Design review of an antibody Fv against a Pseudomonas PH domain-containing protein

The target was a PH domain-containing protein from Pseudomonas, possibly one domain of the full protein. Its site comprised a helical stretch, a neighboring strand and adjoining loops.

Target sequence: MTPAEREHDAQLAEAYWATRERKTFAVDMAAGDGRKTTYHRTIYVRASTAQEATDWAREHRSMFNTPKQVGFRARLAGPMELGCTAR

Starting Fv: VH: QVQLVQSGAEVKKPGSSVKVSCKASGGKFSRSIISWVRQAPGQGLEWMGSIPLFMETINYAQKFQGRVTITADESTSTAYMELSSLRSEDTAVYYCARRPSDDNVHWGQGTLVTVSS VL: DIQMTQSPSSVSASVGDRVTITCRASQGISNYHNWYQQKPGKAPKLLIYAASNLQSGVPSRFSGSGSGTDFTLTISSLQPEDFATYYCQQGSAYSTFGQGTKVEIK

Predicted structure:
Amino acid sequence: MTPAEREHDAQLAEAYWATRERKTFAVDMAAGDGRKTTYHRTIYVRASTAQEATDWAREHRSMFNTPKQVGFRARLAGPMELGCTAR
Amino acid sequence: QVQLVQSGAEVKKPGSSVKVSCKASGGKFSRSIISWVRQAPGQGLEWMGSIPLFMETINYAQKFQGRVTITADESTSTAYMELSSLRSEDTAVYYCARRPSDDNVHWGQGTLVTVSS
Amino acid sequence: DIQMTQSPSSVSASVGDRVTITCRASQGISNYHNWYQQKPGKAPKLLIYAASNLQSGVPSRFSGSGSGTDFTLTISSLQPEDFATYYCQQGSAYSTFGQGTKVEIK
């Protein structure tokens, strides 16, 4: 995905959620060994802010079998991707 | 300080249903994973199902799939477990457990459900 | 569903004894493996979370270890308040308990 495509998707998600107090965040959890990604999982969390979503995922990380060194990054979930939420 | 208060003991006939409530006070109810665990007299702990309130998923033990329904009402900070088609083997103490994080759990006082003719 | 089998089913021990309880999963599990203590008429109490992490307020004589399929709870020097039933648990939002191990006075 190009930088322009990422920015477009982010703008669509921002517009979609603009008027809602509770939003769906995609929390990307990723870890690598310095060469490649060795773990990656995206979960969908209902929260008011990206920080709240990230905090929740970190506090309950055990249910996602995350490696100890995993990084957490929350973004607003795009309306199109929400058809793929499950776990 | 966090407390979980469950509804009172019930006596039920076989074939009926029971709905046990679990009201939370203190803490952030919606951030928790709520679990239901039962314990028959003289027996061990048996996980029935869980609801992670920040997600749109509800997980049930395979044994109870189709008979158990777990719900929550955020406005009243109350979780519910309903078990249908009751049998004598369902006589047990039913616990709710609230997990605000991986390193913390709070248990309700338990609700005795007795199923007898 | 994953089966969790505890050994032994019961242990008869004296104050000061070292007690070891094992828990075996029917297949490999994540490191989210917990140990609980339960006394008659009371709800369970969390002792160890994520295999080896001691819960706040739990005495250091309790320790946990293991990974994969085999997990162990150790009480290094049994105290009078430790006579209870102990349960292992795997998982959080999808979970299974072991059948329990009763630790009783010899």

All structures and effects reported here were computed, not measured. Numbering runs sequentially along each chain, not by an antibody scheme. Binder residues are marked VH or VL, and all others belong to the target.

In the starting model, CDR-H2 covered the target's hydrophobic V45, W56, M63 and F64, and VH E56 formed a salt bridge with target R46. CDR-H1 reached E52, W56, H60 and M63, CDR-H3 followed E59 through S62, and CDR-L1 met S62 and N65. This design served as the first lead, and each candidate was built on and compared with the current lead.

In the VH P100→L + VL S30→N candidate, the predicted interaction with the target was greatly weakened. VH P100 had made a backbone hydrogen bond with target H60, and VL S30 had hydrogen-bonded to N65. The candidate could not be placed reliably on the target, and neither swap could be blamed individually. Both were dropped.

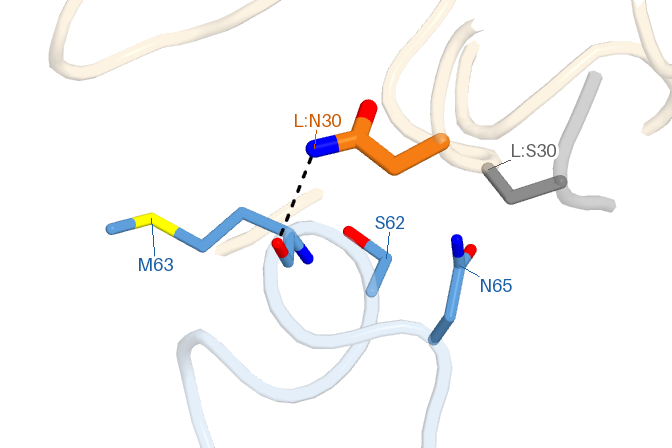
VL S30→N near target S62, M63 and N65, with the old side chain in gray, the new one in orange and target residues in blue. Only one of the repeated predictions is pictured each time, with dashes for its possible hydrogen bonds; some don't hold up in repeat predictions, and the text doesn't count them.

For this binder, VH S101→H was predicted to hinder binding severely and was discarded. The serine had rested against target E59, between CDR-H3 residues that hydrogen-bonded to the helix. An imidazole ring may have been too large for so close an approach, although there was no dependable model of the complex to confirm it.

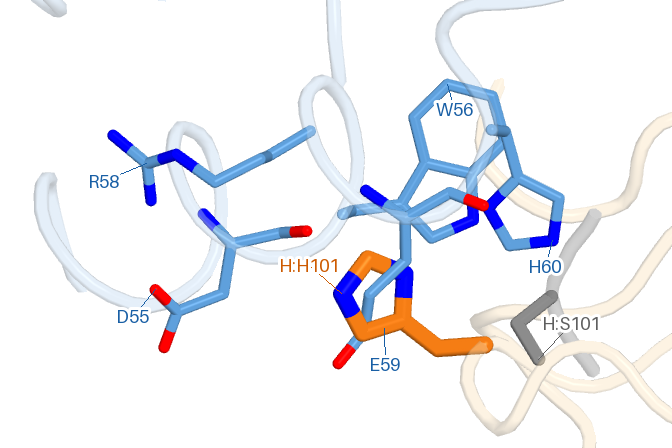
VH S101→H laid onto the earlier design's pose, beside target D55, W56, R58, E59 and H60.

Swapped into the current lead, VH T57→S did not appreciably alter modelled binding. Neither residue made lasting contact with the target from this CDR-H2 position, so the lost methyl group probably mattered little. The threonine stayed.

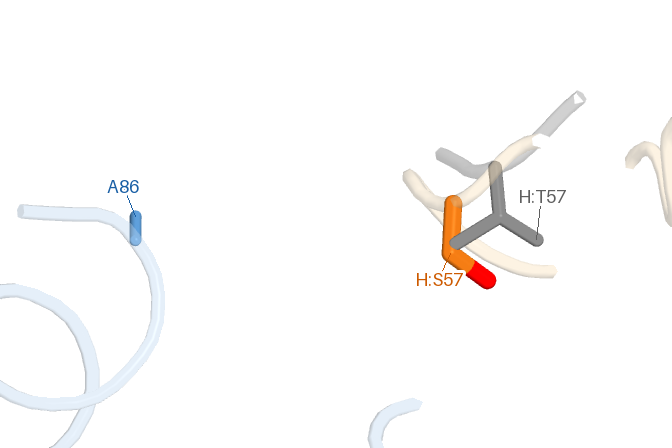
VH T57→S, shown with target A86.

In the VL Y32→K candidate, the computed interaction was much weaker, and the lead was unchanged. The CDR-L1 tyrosine had lain against target S62, while the lysine version had no reliable binding arrangement. A positive charge may have been unwelcome so near target R61.

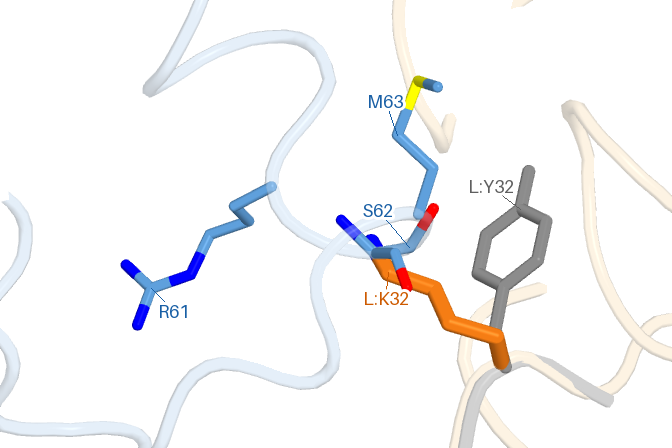
VL Y32→K laid onto the earlier design's pose, beside target R61, S62 and M63.

VL N31→D helped predicted binding, and this candidate became the current lead. The asparagine had made no persistent contact, whereas the aspartate lay against target K68 and formed a salt bridge with it. The hydrogen bond from VL S30 to N65 disappeared, but pairing a carboxylate with this basic edge of the site apparently outweighed the loss.

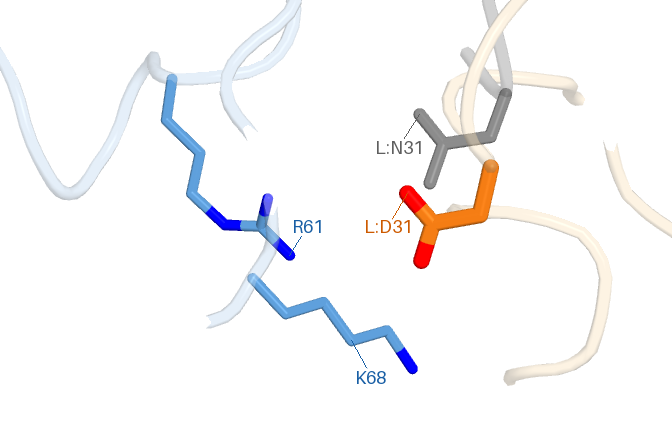
VL N31→D, shown with target R61 and K68.

Introduced into the new lead, VH P52→G sharply impaired predicted binding and was rejected. The proline had sat against target W56 and M63, and the glycine version could not be positioned with confidence. Glycine offers no side chain to cover that hydrophobic surface, and its flexibility may also have loosened CDR-H2.

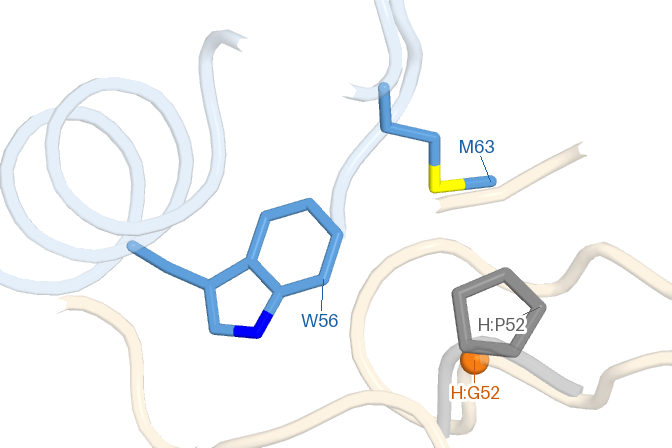
VH P52→G laid onto the earlier design's pose, beside target W56 and M63.

In the VH L53→R + VL Y32→P candidate, the modelled interaction was greatly weakened. VH L53 had only grazed target R22, while VL Y32 in this lead contacted R61, S62, N65 and T66, hydrogen-bonding to R61 and T66. No trustworthy complex emerged. Arginine might have repelled R22, and proline could not have supplied the tyrosine's hydrogen bonds, but the two effects were not separated. Neither swap was kept.

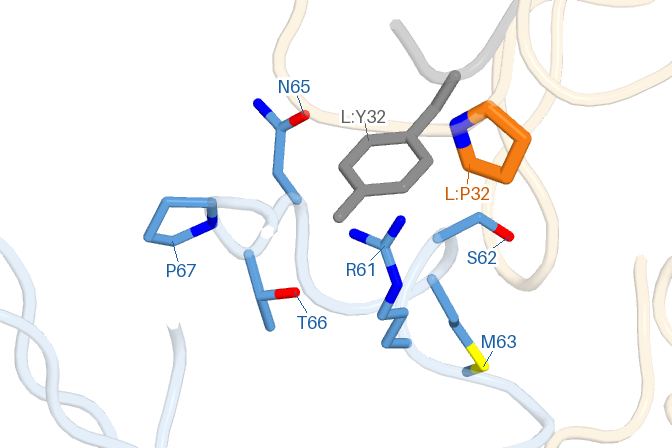
VL Y32→P laid onto the earlier design's pose, among target R61, S62, M63, N65, T66 and P67.

For this binder, VH I33→W + VL A93→Y strongly hindered computed binding, and the pair was set aside. VH I33 had nestled against target W56, H60 and M63, and VL A93 had shared a main-chain hydrogen bond with M63. Large aromatics could have crowded this part of the helix, though the candidate's placement was too uncertain to implicate either one.

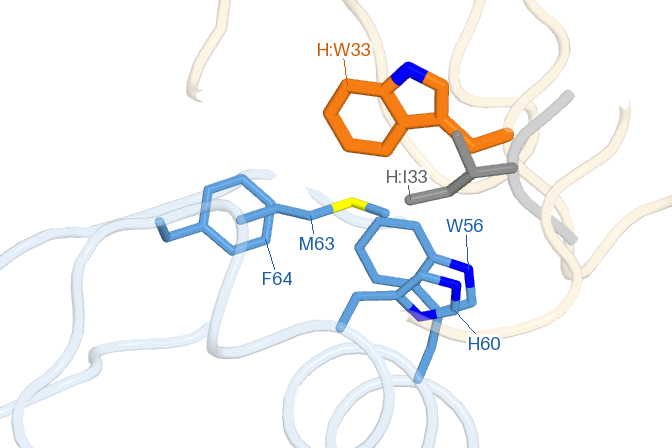
VH I33→W, shown with target W56, H60, M63 and F64.

Swapped into the current lead, VH S101→R + VL S92→F badly impaired predicted binding and was not retained. VH R101 still lay against target E59, but VL F92 lost the serine's faint contact with S62 and M63. Elsewhere, VH K28 gained a salt bridge to E52 and VH R31 a backbone hydrogen bond with H60, while VH R99 exchanged its backbone bond with H60 for another hydrogen bond to that residue. These contacts did not explain so large a decline.

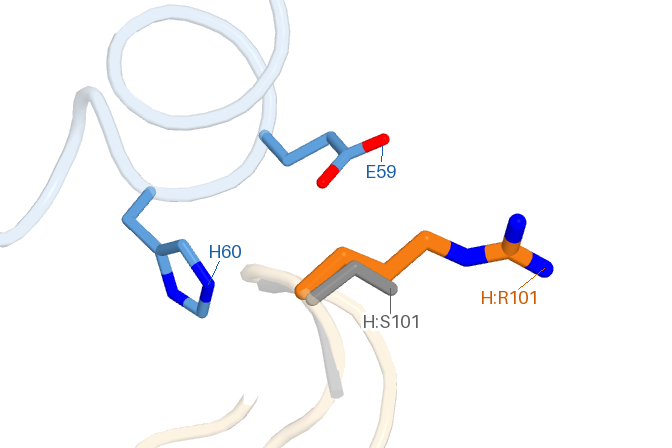
VH S101→R, shown with target E59 and H60.

With VH R31→L + VH D102→A, the predicted interaction was far weaker, so the lead stood. VH R31 had formed salt bridges with target E52 and E59. VH D102 had bonded to E59 backbone to backbone, and also to the main chain of R61 and S62 and the S62 hydroxyl. The candidate had no credible placement. Nonpolar side chains presumably could not sustain these polar networks, but the cost of each swap remained unknown.

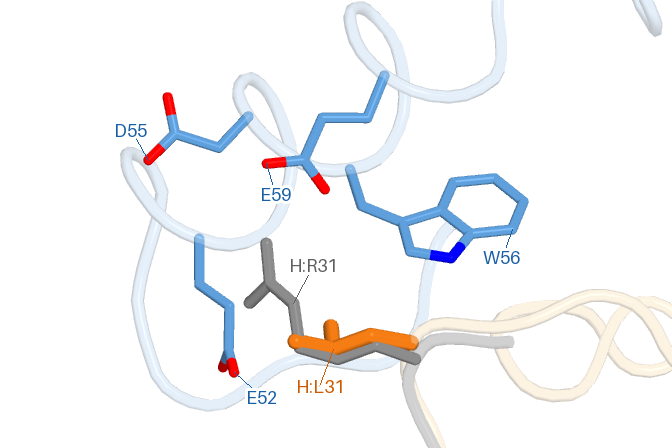
VH R31→L laid onto the earlier design's pose, beside target E52, D55, W56 and E59.

VH L53→Y hindered modelled binding severely and was dropped. The leucine's marginal contact with target R22 did not account for this, and the tyrosine version gave no reliable structure to inspect. One possibility was that a larger side chain disturbed the neighboring CDR-H2 residues where they met the target's strand.

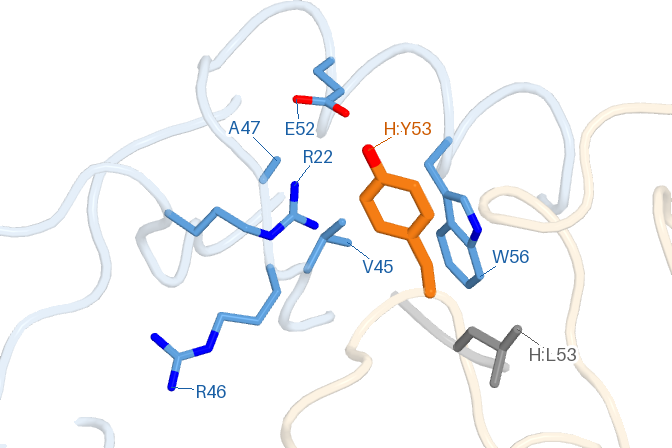
VH L53→Y, shown with target R22, V45, R46, A47, E52 and W56.

Placed in the current lead, VL Y32→N boosted predicted binding and was carried forward alongside VL D31. The tyrosine's hydrogen bonds to target R61 and T66 gave way to asparagine bonds with N65 and the backbone of S62, and close contact with S62 remained. A compact, neutral amide seemed to suit the polar groups at the end of the helix, offering short-range hydrogen bonding that lysine and proline could not match.

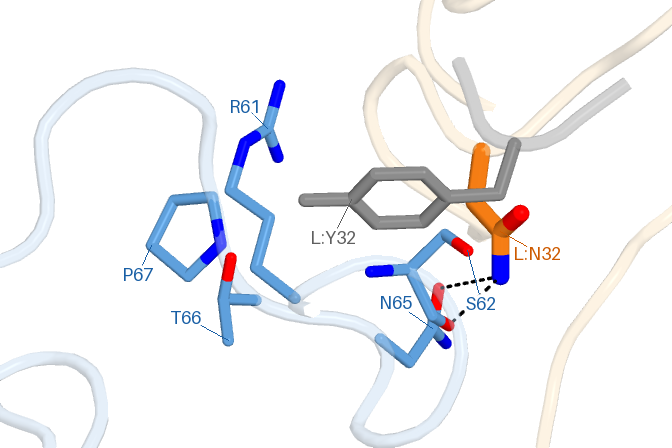
VL Y32→N, shown with target R61, S62, N65, T66 and P67.

In the VH P52→I + VH F54→M candidate, the computed interaction was strengthened, and both swaps entered the lead. VH I52 kept contact with target W56 but not M63. VH M54 no longer touched E52, but retained V45, W56 and the main-chain hydrogen bond with R46. New contacts joined VH R31 to W56, VH M55 to I43 and VL S30 to N65, while VH I33 left W56 and VL A93 left M63. Both replacements preserved hydrophobic bulk, unlike the earlier glycine, and may have let the loop settle better. Neither could be credited alone.

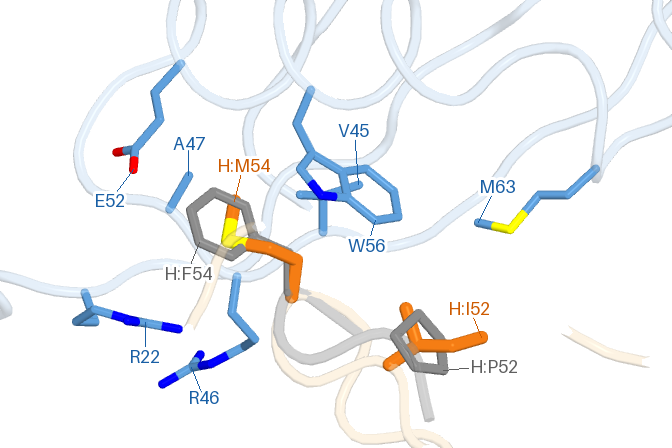
VH P52→I + VH F54→M, shown with target R22, V45, R46, E52, W56 and M63.

For this binder, VH R99→Y was essentially binding-neutral in the prediction, and the arginine stayed. Its backbone hydrogen bond with target H60 gave way to a glancing contact from the tyrosine, while VH I52 picked up M63. Either the bond contributed little or the added packing offset its loss.

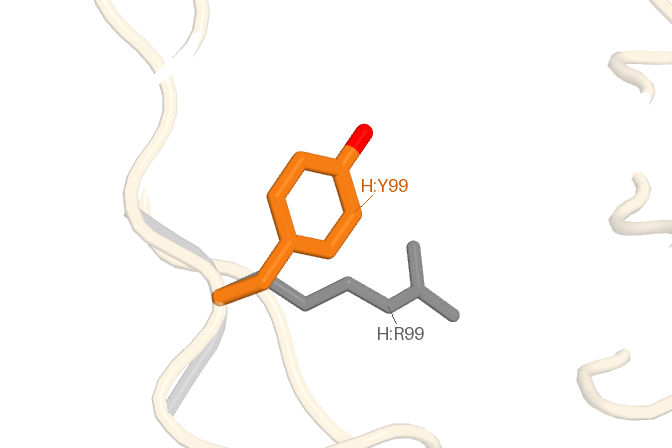
VH R99→Y, with no target residue close enough to be drawn.

Swapped into the current lead, VH M55→F + VH E56→T greatly impaired modelled binding and was rejected. VH F55 kept target W56 and F64 and traded I43 for V45. VH T56, however, made no stable contact, so the salt bridge to R46 vanished, and VH M54 also lost its main-chain bond to R46. Losing this hold on the strand was a plausible cause, though the phenylalanine could have contributed.

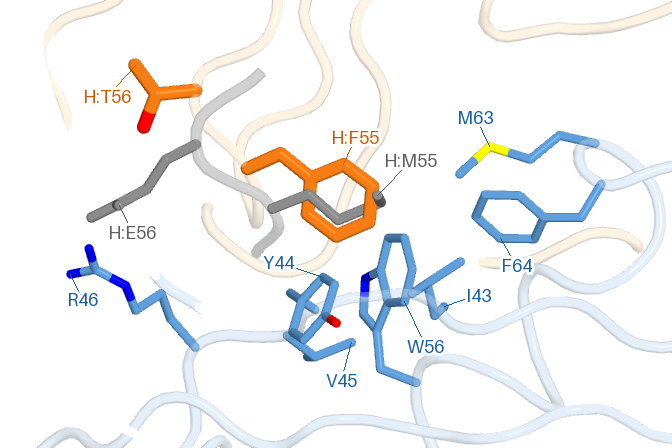
VH M55→F + VH E56→T, shown with target I43, V45, R46, W56 and F64.

In the VL S52→G candidate, the predicted interaction was preserved. This CDR-L2 serine had only brushed target K68, and glycine made no consistent contact, suggesting a peripheral position. The swap was not adopted.

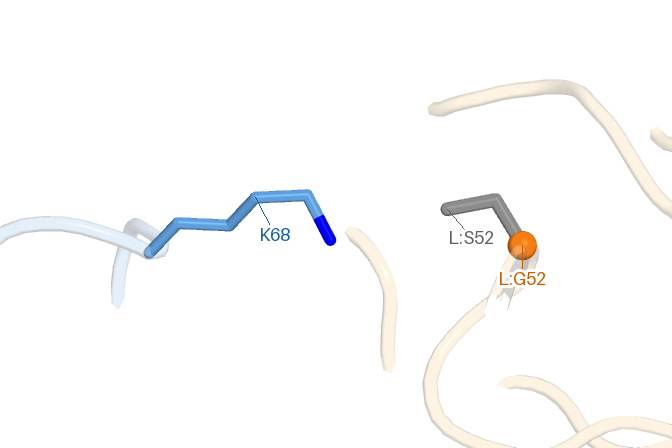
VL S52→G, shown with target K68.

VL S92→N was computed to be about binding-neutral, leaving the lead unchanged. The CDR-L3 serine had skimmed target M63, and the asparagine lightly met both S62 and M63. VH I52 and VL A93 gained contact with M63, without evident benefit.

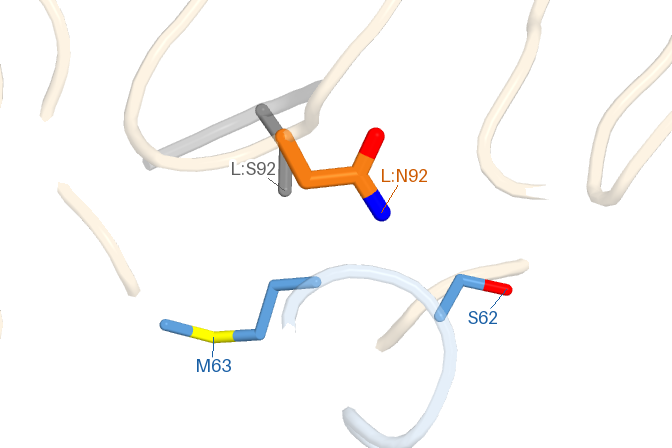
VL S92→N, shown with target S62 and M63.

The best design overall carried VH P52→I + VH F54→M + VL N31→D + VL Y32→N. It was predicted to bind far better than the starting Fv, and its interface was modelled with confidence.

Final Fv: VH: QVQLVQSGAEVKKPGSSVKVSCKASGGKFSRSIISWVRQAPGQGLEWMGSIILMMETINYAQKFQGRVTITADESTSTAYMELSSLRSEDTAVYYCARRPSDDNVHWGQGTLVTVSS VL: DIQMTQSPSSVSASVGDRVTITCRASQGISDNHNWYQQKPGKAPKLLIYAASNLQSGVPSRFSGSGSGTDFTLTISSLQPEDFATYYCQQGSAYSTFGQGTKVEIK

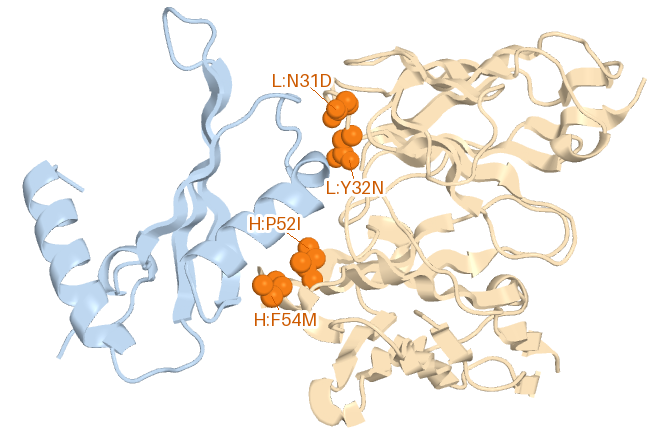
The whole final complex, with the target in pale blue, the binder in pale orange and side chains that differ from the start as orange spheres.

Taken together, the predictions favored a hydrophobic center flanked by complementary charges. Target W56, with I43, V45, M63 and F64, was covered by medium-sized nonpolar side chains: VH I33, VH I52, VH M54 and VH M55. Around them, basic VH R31 faced target E52 and E59, acidic VH E56 faced R46, and acidic VL D31 faced R61 and K68. The end of the helix took short hydrogen-bonding partners, VH D102 and VL N32. Single swaps directly supported VL D31 and VL N32, while most other preferences rested on contacts and paired swaps.

The predictions argued against glycine at VH 52, tyrosine at VH 53, histidine at VH 101 and lysine at VL 32. Paired swaps added less certain warnings against bulky aromatics near target M63 and against removing the charges at VH 31, VH 56 or VH 102. They favored keeping VH 101 small, VH 53 as leucine and the CDR-H2 hold on target R46 intact, with some latitude at VH 57, VH 99, VL 52 and, for a small polar residue, VL 92.